Scientist: The target is a helicase superfamily 3 single-stranded DNA/RNA virus domain-containing protein, or possibly one domain of it: MVKLLIGKKGSGKTKTMLALANEMVEDSKGSVIFINKNQRLMCDLKHKIRVVCMEDFKHITNSDEYIGFIYGIISSDHDIETVFIDSILKHADIHEDNIPEFLDRLKKISNRYDIEFVVSLSVEKERLKTIDLSQFEILN

The starting nanobody, numbered sequentially along its chain, is: EVQLVESGGGLVQAGGSLRLFCAASGFTVSGYLMAWLRQAPGKRREWVALIIISGETLYADSVKDRFTISRDNAKNTVSLQMNSLKPEDTAIYFCARGFTRFALLWGQGTQVTVSS

Here is the predicted structure of the unmutated complex.
């Protein structure tokens, strides 16, 4: 399953993403991963959560490499339950025009490996009318 | 021992309302993310609504504007007000600590049946 938290910049999505991760991790049998662009959020996450900062992996520049990176994480930890990806449109070459295709690739991974994805997107309301996200579960 | 017990299910006509209750013992509901999920016959368990510690609520698109999750800290309960019920809402409803199918603490569930 791929769950989406959608809203414009400054709408509180990161605060909600942090709360969801922190408040569920104690009741998870497996691993919880939180992927962010930078390390500014490490102090805001419980130590049981594995934090991945994409700035530490500057060679990942496109969506295919990003998906390969996700597979690498999965291969190293067979107990992953939930992967949070905060602000996905700031990562690699992922943007509004290719986000439906990228999310569909996450959905295939989710089904194959039995992993939940929770992804936040900063999208302006006008732009949201032209992006088809109807195949994903919207949280807000 | 830590437990969740759901109640309030039953048979209701389409367009009607029900309120479900989840009683928690062994912990305080205000300290945790609490959720309702449901499972219809032959389908996967699906998320319905959640309330985080701060009191912020989130809803699945299928129930938005019809269902309301709330928390009563004095009674240590979580409830789900279900309005404008449809036959598609027929399912076993589960209270959980956590919001995915991987949550470790579930109630036994309460049956909701919506007749057309």
């Amino acid at each position: 399953m791929v769950k989406l938290l959608i809203g414009k910049k400054g709408s509180g999505k990161t605060k909600t993403m942090l709360a969801l991760a922190n408040e569920m991790v104690e009741d998870s049998k497996g691993s919880v991963i939180f992927i962010n662009k930078n390390q500014r959020l490490m102090c805001d996450l419980k130590h049981k959560i594995r934090v991945v900062c994409m700035e530490d992996f500057k060679h990942i520049t496109n969506s295919d490499e990003y998906i390969g990176f996700i597979y690498g994480i999965i291969s190293s930890d067979h107990d992953i339950e939930t992967v949070f990806i905060d602000s996905i449109l700031k990562h690699a070459d992922i943007h509004e025009d290719n986000i439906p295709e990228f999310l569909d690739r996450l959905k295939k991974i989710s089904n194959r490996y039995d992993i939940e994805f929770v992804v936040s997107l900063s999208v302006e309301k006008e732009r949201l009318k032209t992006i088809d996200l109807s195949q994903f579960e919207i949280l807000n | 021992e830590v437990q969740l017990v759901e109640s309030g299910g039953g048979l209701v006509q389409a367009g009607g309302s029900l309120r479900l209750f989840c009683a928690a013992s062994g912990f305080t509901v205000s300290g945790y993310l609490m959720a309702w999920l449901r499972q219809a016959p032959g389908k996967r368990r699906e998320w319905v609504a959640l309330i985080i510690i701060s009191g912020e609520t989130l809803y699945a698109d299928s129930v938005k504007d019809r269902f309301t999750i709330s928390r009563d800290n004095a009674k240590n309960t979580v409830s789900l007000q279900m309005n404008s019920l449809k036959p598609e809402d027929t399912a076993i409803y589960f209270c959980a600590r956590g919001f995915t199918r991987f949550a470790l603490l579930w109630g036994q569930g309460t049956q909701v049946t919506v007749s057309s």

Colleague: All structures and binding effects here are computed predictions, and none are measured.

Scientist: What happens with serine in place of Tyr32 and arginine in place of Leu33, both in the nanobody's CDR1?

Colleague: Tyr32 only grazes the target's Asp27, while Leu33 rests against its helical residues Leu20 and Glu23. Predicted affinity falls sharply, and the mutant has no reliable binding pose. A charged arginine may suit Leu20 poorly, but the two effects cannot be separated.

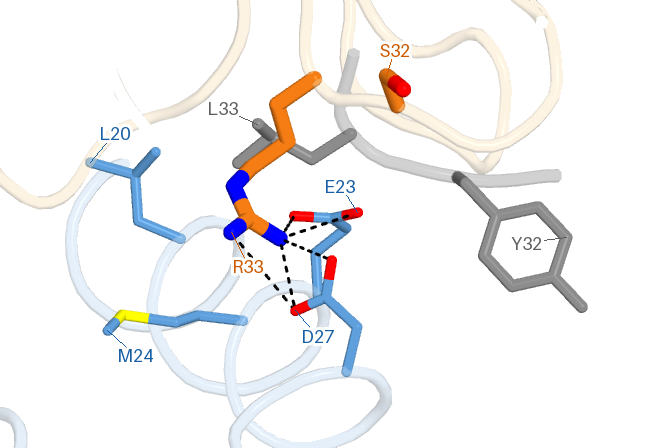
Arg33 and Ser32 near the target's Leu20, Glu23 and Asp27, with old side chains gray, new ones orange and target residues blue. Throughout, dashed lines are the polar contacts of just the one model drawn; the text goes by what most predictions agree on, which may be fewer bonds.

Scientist: In CDR3, what about valine in place of Phe99 and tyrosine in place of Phe102?

Colleague: Phe99 nestles among the target's Lys3, Leu20, Met24 and Val118, and Phe102 lies against its Glu81, Asp114 and Glu116. There is a large fall in predicted affinity, with no dependable pose. Valine may underfill the mostly hydrophobic patch, though the tyrosine could also contribute.

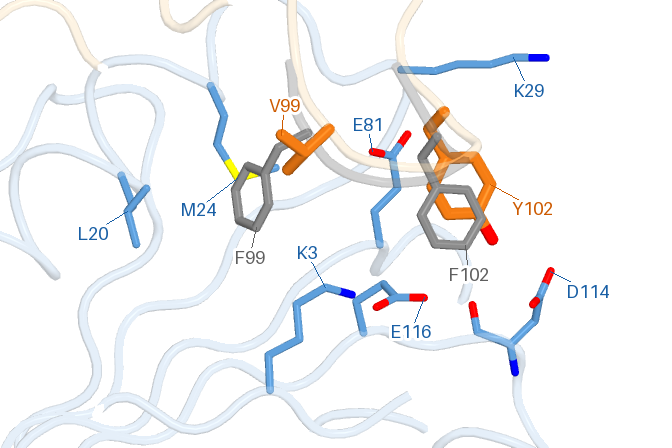
Val99 and Tyr102 overlaid on the earlier pose, near the target's Leu20, Met24, Glu81 and Asp114.

Scientist: And histidine in place of Tyr32, with tyrosine in place of Phe99?

Colleague: Tyr32 brushes the target's Asp27, and Phe99 covers the patch around its Leu20 and Met24. Predicted affinity falls steeply, leaving the placement uncertain. Tyrosine adds only a hydroxyl, but burying one without a hydrogen-bond partner is costly, which could be the problem here.

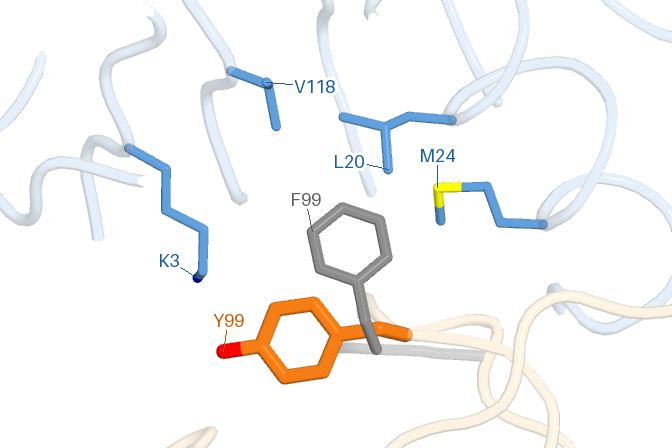
Tyr99 overlaid on the earlier pose, among the target's Lys3, Leu20, Met24 and Val118.

Scientist: Suppose we put glutamate in place of Tyr32 and histidine in place of Arg101.

Colleague: Tyr32 skims the target's Asp27, whereas Arg101 in CDR3 forms salt bridges with its Asp114 and Glu116. Predicted affinity falls a long way, and no convincing pose emerges. Both substitutions make the nanobody less positive near acidic residues, so either could be responsible.

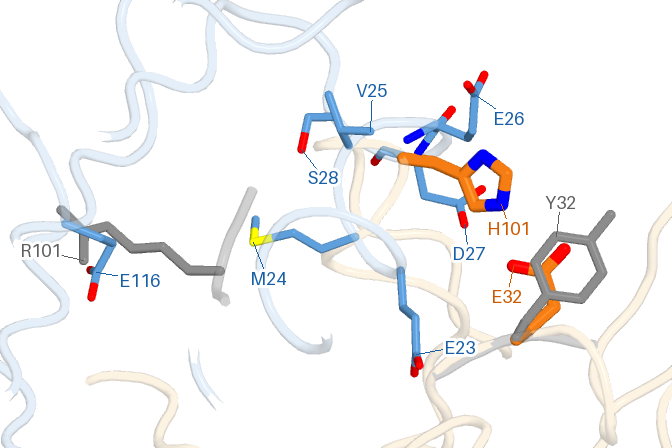
Glu32 and His101 overlaid on the earlier pose, with the target's Glu23, Asp27 and Glu116.

Scientist: How does the mutant with glutamate in place of Phe99 and glutamine in place of Leu104 fare?

Colleague: Phe99 sits on the target's hydrophobic patch, and Leu104, also in CDR3, leans on its Asp27 and Lys29. The result is a heavy fall in predicted affinity, without a trustworthy pose. Burying a carboxylate is a plausible cause, although the glutamine's share is unknown.

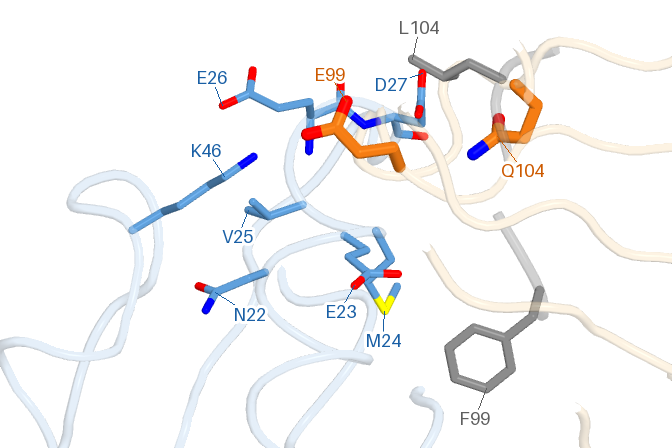
Glu99 and Gln104 overlaid on the earlier pose, near the target's Glu23, Met24 and Asp27.

Scientist: What about valine in place of Thr100, by itself?

Colleague: Thr100, in CDR3, lies against Glu116 on a target strand. Predicted affinity falls sharply, and the mutant cannot be placed with confidence. Valine has nearly threonine's shape but a methyl for its hydroxyl, so polarity probably matters here. Thr100 shows no hydrogen bond to the target, however, so the contacts leave this unexplained.

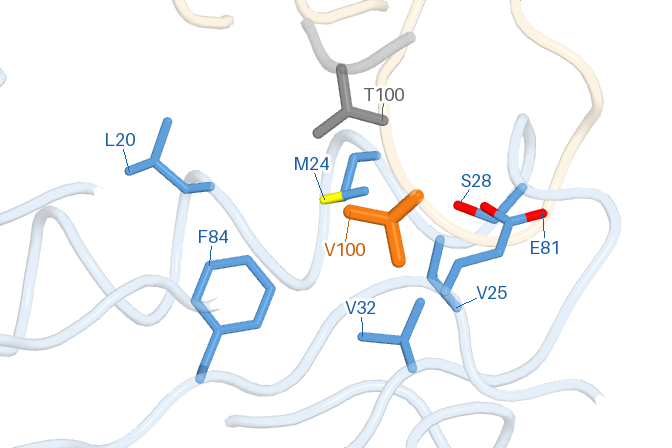
Val100 overlaid on the earlier pose, with the target's Met24, Glu81 and Phe84.

Scientist: Take asparagine in place of Ile52 and threonine in place of Leu104.

Colleague: Ile52, in CDR2, presses on the target's Glu23, and Leu104 on its Asp27 and Lys29. This pair makes predicted affinity fall greatly, with no settled pose. Both new residues are smaller and more polar, so lost packing at either site might account for it.

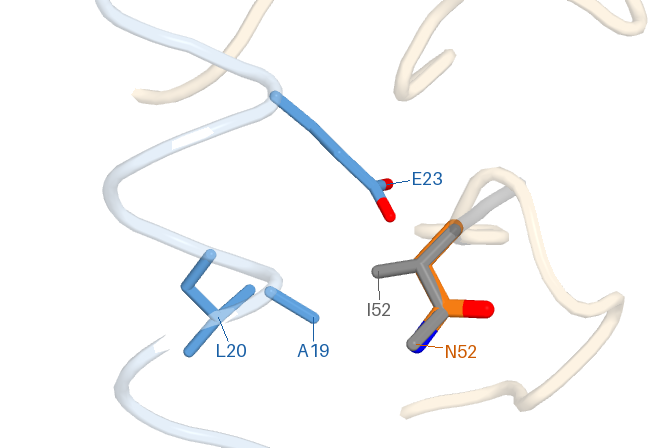
Asn52 overlaid on the earlier pose, beside the target's Ala19, Leu20 and Glu23.

Scientist: And phenylalanine in place of both Leu58 and Leu104?

Colleague: Leu58, in CDR2, touches the target's Leu20 and Leu139, while Leu104 meets its Asp27 and Lys29. Predicted affinity falls far, and the binding mode is unresolved. Rigid rings may not fit where the leucines do, though either site could be the obstacle.

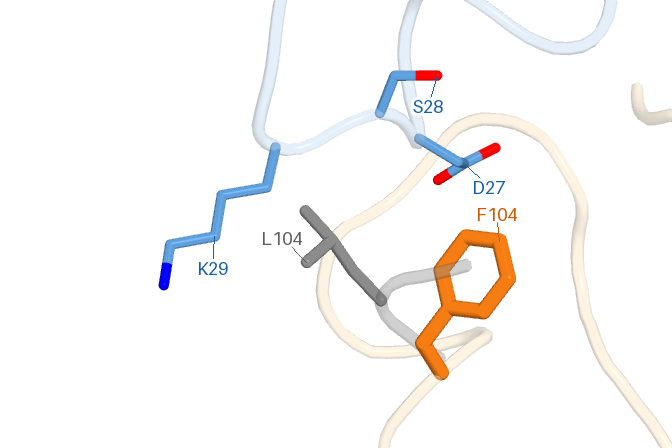
Phe104 overlaid on the earlier pose, near the target's Asp27, Ser28 and Lys29.

Scientist: What does lysine in place of Leu104 do alone?

Colleague: The leucine faces the target's Asp27 and Lys29, where a helix runs into a loop. Predicted affinity rises, and this mutant becomes the current lead. Lys104 keeps both contacts and adds the target's Ser28. Its long, flexible chain probably suits this polar edge, and its charge may complement Asp27, although no salt bridge appears.

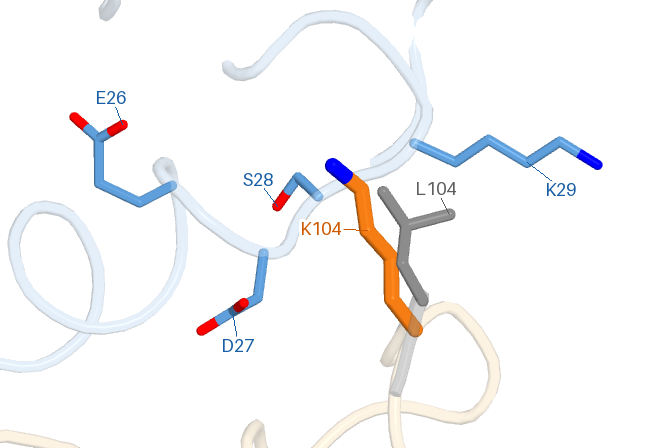
Lys104 in place of leucine, beside the target's Glu26, Asp27, Ser28 and Lys29.

Scientist: With Lys104 retained, what about tyrosine in place of Ile52 and phenylalanine in place of Leu58?

Colleague: In the current lead, Ile52 contacts the target's Glu23, and Leu58 now reaches its Leu5. Predicted affinity falls drastically, and no credible pose is found. The rings may crowd the CDR2 face. Phe58 features in an earlier steep fall too, but never appears alone.

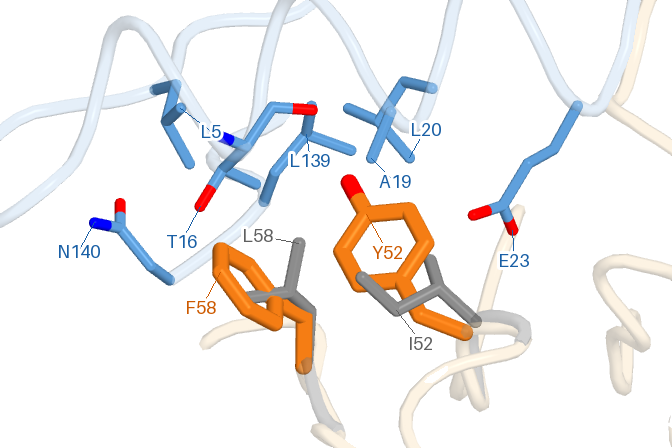
Tyr52 and Phe58 overlaid on the earlier pose, near the target's Leu5, Leu20, Glu23 and Leu139.

Scientist: How about glycine in place of Leu33?

Colleague: Leu33 lies across the target's Leu20 and Glu23. Against the current lead, predicted affinity falls sharply, and the pose becomes unreliable. Removing the side chain probably leaves a gap against the helix and may also loosen the nanobody's backbone.

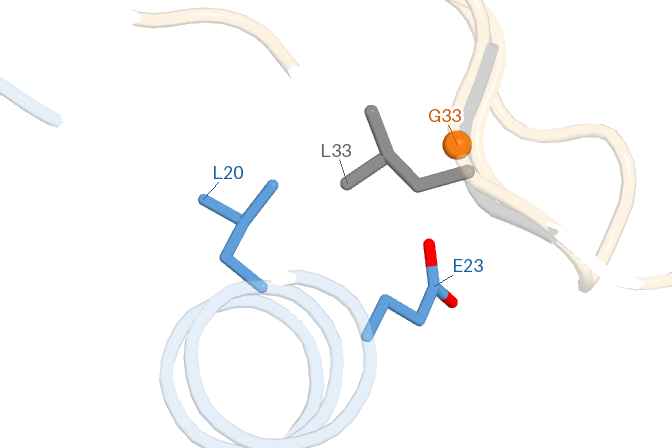
Gly33 in place of leucine, opposite the target's Leu20 and Glu23.

Scientist: Consider glutamine in place of Glu56 and histidine in place of Phe102.

Colleague: Glu56, in CDR2, hydrogen-bonds to the target's Thr16, and Phe102 rests on its Glu81, Asp114 and Glu116. A rise in predicted affinity makes this the current lead, with Lys104 carried along. Gln56 keeps the Thr16 bond while shedding a negative charge. His102 no longer packs against Glu116, but retains Glu81 and Asp114 and hydrogen-bonds to the Asp114 backbone. A polar ring plausibly suits that acidic cluster, yet neither substitution can take the credit alone.

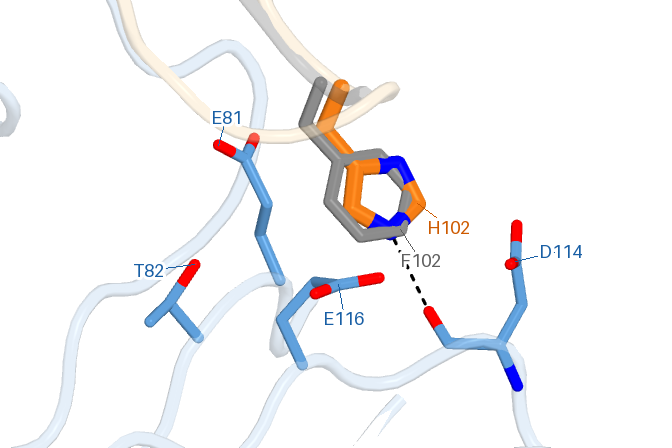
His102 in place of phenylalanine, near the target's Glu81, Thr82, Asp114 and Glu116.

Scientist: In CDR1, what of proline in place of Thr28 and histidine in place of Tyr32?

Colleague: Thr28 has no lasting contact with the target, and Tyr32 just brushes its Asp27. Predicted affinity is essentially unchanged, so the current lead stands. Pro28 and His32 are just as peripheral as the residues they replace. This tolerance suggests that Tyr99 caused the fall when paired with His32, albeit in an earlier background.

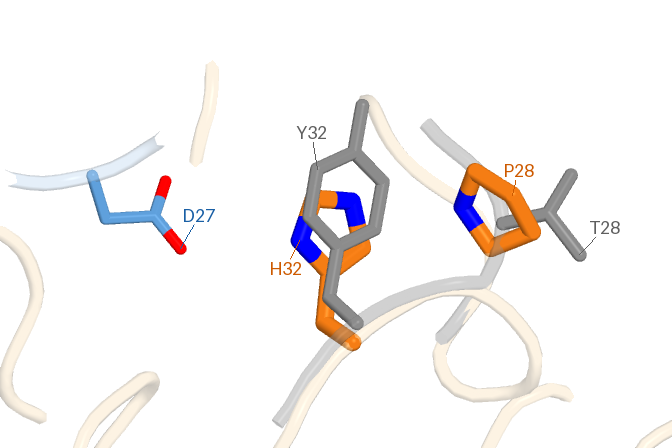
Pro28 and His32 in place of threonine and tyrosine, with the target's Asp27.

Scientist: What follows from methionine in place of Ile52?

Colleague: Ile52 rests on the target's Glu23. With methionine, predicted affinity falls. Met52 spreads over the target's Ala19, Leu20 and Glu23, and the nanobody's Arg101 gains packing on Asp114 and a hydrogen bond to the Ser110 backbone. However, Leu33 loses the target's Leu20, and Lys104 loses its Asp27 and Ser28. The longer side chain seems to shift the nanobody, gaining contacts at its neighbours' expense.

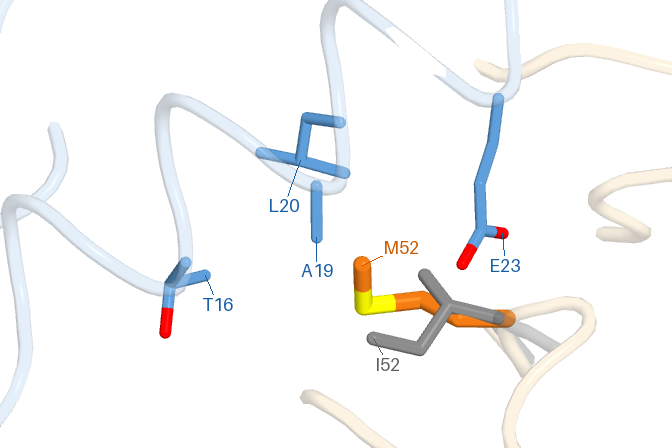
Met52 in place of isoleucine, near the target's Thr16, Ala19, Leu20 and Glu23.

Scientist: And glycine in place of Arg101?

Colleague: Arg101 pairs with the target's Asp114 and Glu116. Predicted affinity takes a large fall, and no pose is convincing. Glycine cannot form those salt bridges and may also make CDR3 too flexible, so charge need not be the whole explanation.

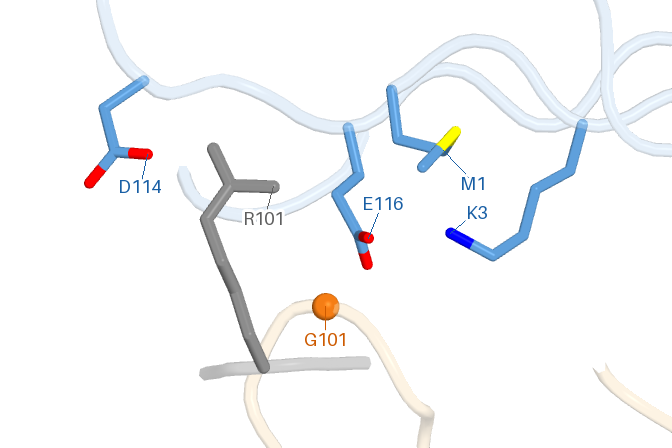
Gly101 in place of arginine, with the target's Lys3, Asp114 and Glu116.

Scientist: What about isoleucine in place of Thr100?

Colleague: Thr100 still sits against the target's Glu116. Predicted affinity falls steeply, with no secure placement. Isoleucine, like valine, keeps threonine's branching but lacks its hydroxyl. Together they suggest that this site favors a small polar residue, perhaps to support the loop's shape.

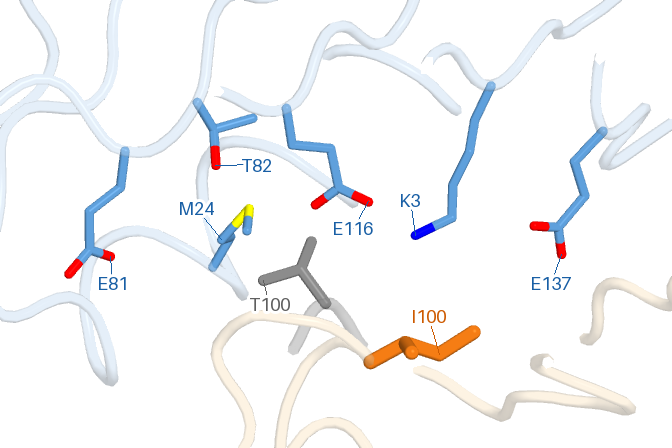
Ile100 in place of threonine, near the target's Lys3, Met24, Glu81 and Glu116.

Scientist: How does threonine in place of Leu33 compare?

Colleague: Leu33 contacts both Leu20 and Glu23 on the target. Predicted affinity falls, though less than with glycine. Thr33 hydrogen-bonds to Glu23 but no longer packs on Leu20, while the nanobody's Arg101 gains hydrogen bonds to the target's Ser110. These bonds apparently do not repay the lost hydrophobic contact.

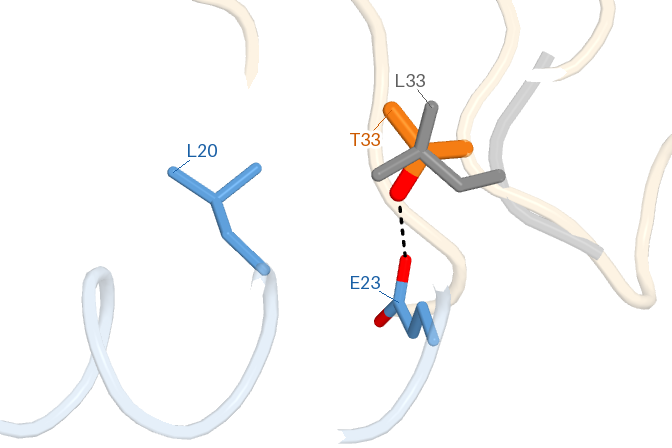
Thr33 in place of leucine, beside the target's Leu20 and Glu23.

Scientist: And methionine in place of Ile52 together with threonine in place of Arg101?

Colleague: Ile52 meets the target's Glu23, and Arg101 bridges its Asp114 and Glu116. Here predicted affinity falls, and the current lead stays. Met52 again covers Ala19, Leu20 and Glu23, the nanobody's Leu33 again loses Leu20, and Thr101 only grazes Glu116. Methionine alone also causes a fall, so threonine's cost is unclear. A pose survives without the salt bridges, hinting that glycine's flexibility matters too.

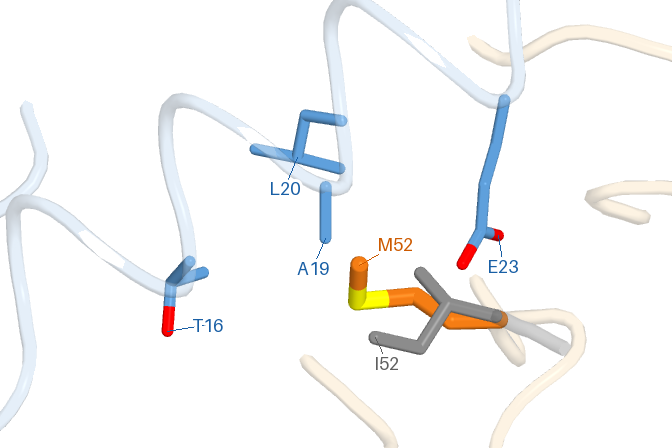
Met52 in the double mutant, with the target's Thr16, Ala19, Leu20 and Glu23.

Scientist: Which design is best overall?

Colleague: The one carrying Gln56, His102 and Lys104. Its predicted affinity rises far above the start's, though the modelled interface is only moderately confident. Its sequence is: EVQLVESGGGLVQAGGSLRLFCAASGFTVSGYLMAWLRQAPGKRREWVALIIISGQTLYADSVKDRFTISRDNAKNTVSLQMNSLKPEDTAIYFCARGFTRHAKLWGQGTQVTVSS

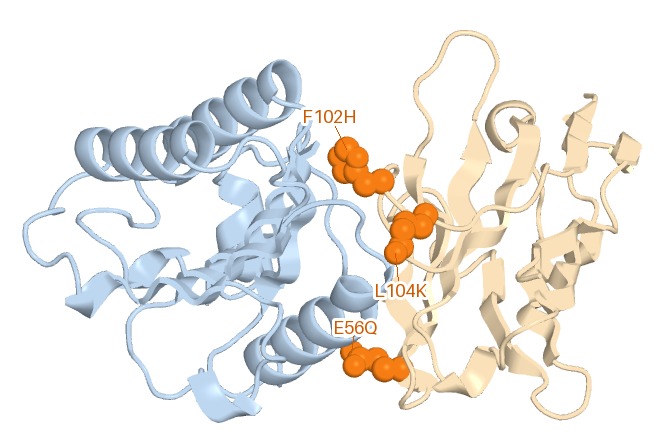
The whole final complex, with the target pale blue, the nanobody pale orange and side chains differing from the start as orange spheres.

Scientist: So what does this target want from a binder?

Colleague: The predictions favor well-fitted nonpolar side chains along the target's helix: Phe99 against Leu20 and Met24, Leu33 against Leu20 and Glu23, and Ile52 against Glu23, with Leu58 nearby on Leu139. Around these they favor polar and positive groups: Thr100 beside the target's Glu116, Arg101 bridging Asp114 and Glu116, and Lys104 along Asp27 to Lys29. Gln56 at the target's Thr16 and His102 at its Asp114 are supported only as a pair. The nanobody's Arg97 and Ile53 also bond to Asp27 and Glu23 respectively, but remain untested.

Nanobody positions 28 and 32 tolerate proline and histidine. The predictions argue against shrinking Leu33, lengthening Ile52, making Thr100 hydrophobic or putting glycine at 101 and, less conclusively, against replacing Phe99 or adding rings at 52 and 58. They favor preserving the central fit over gaining contacts that disturb it.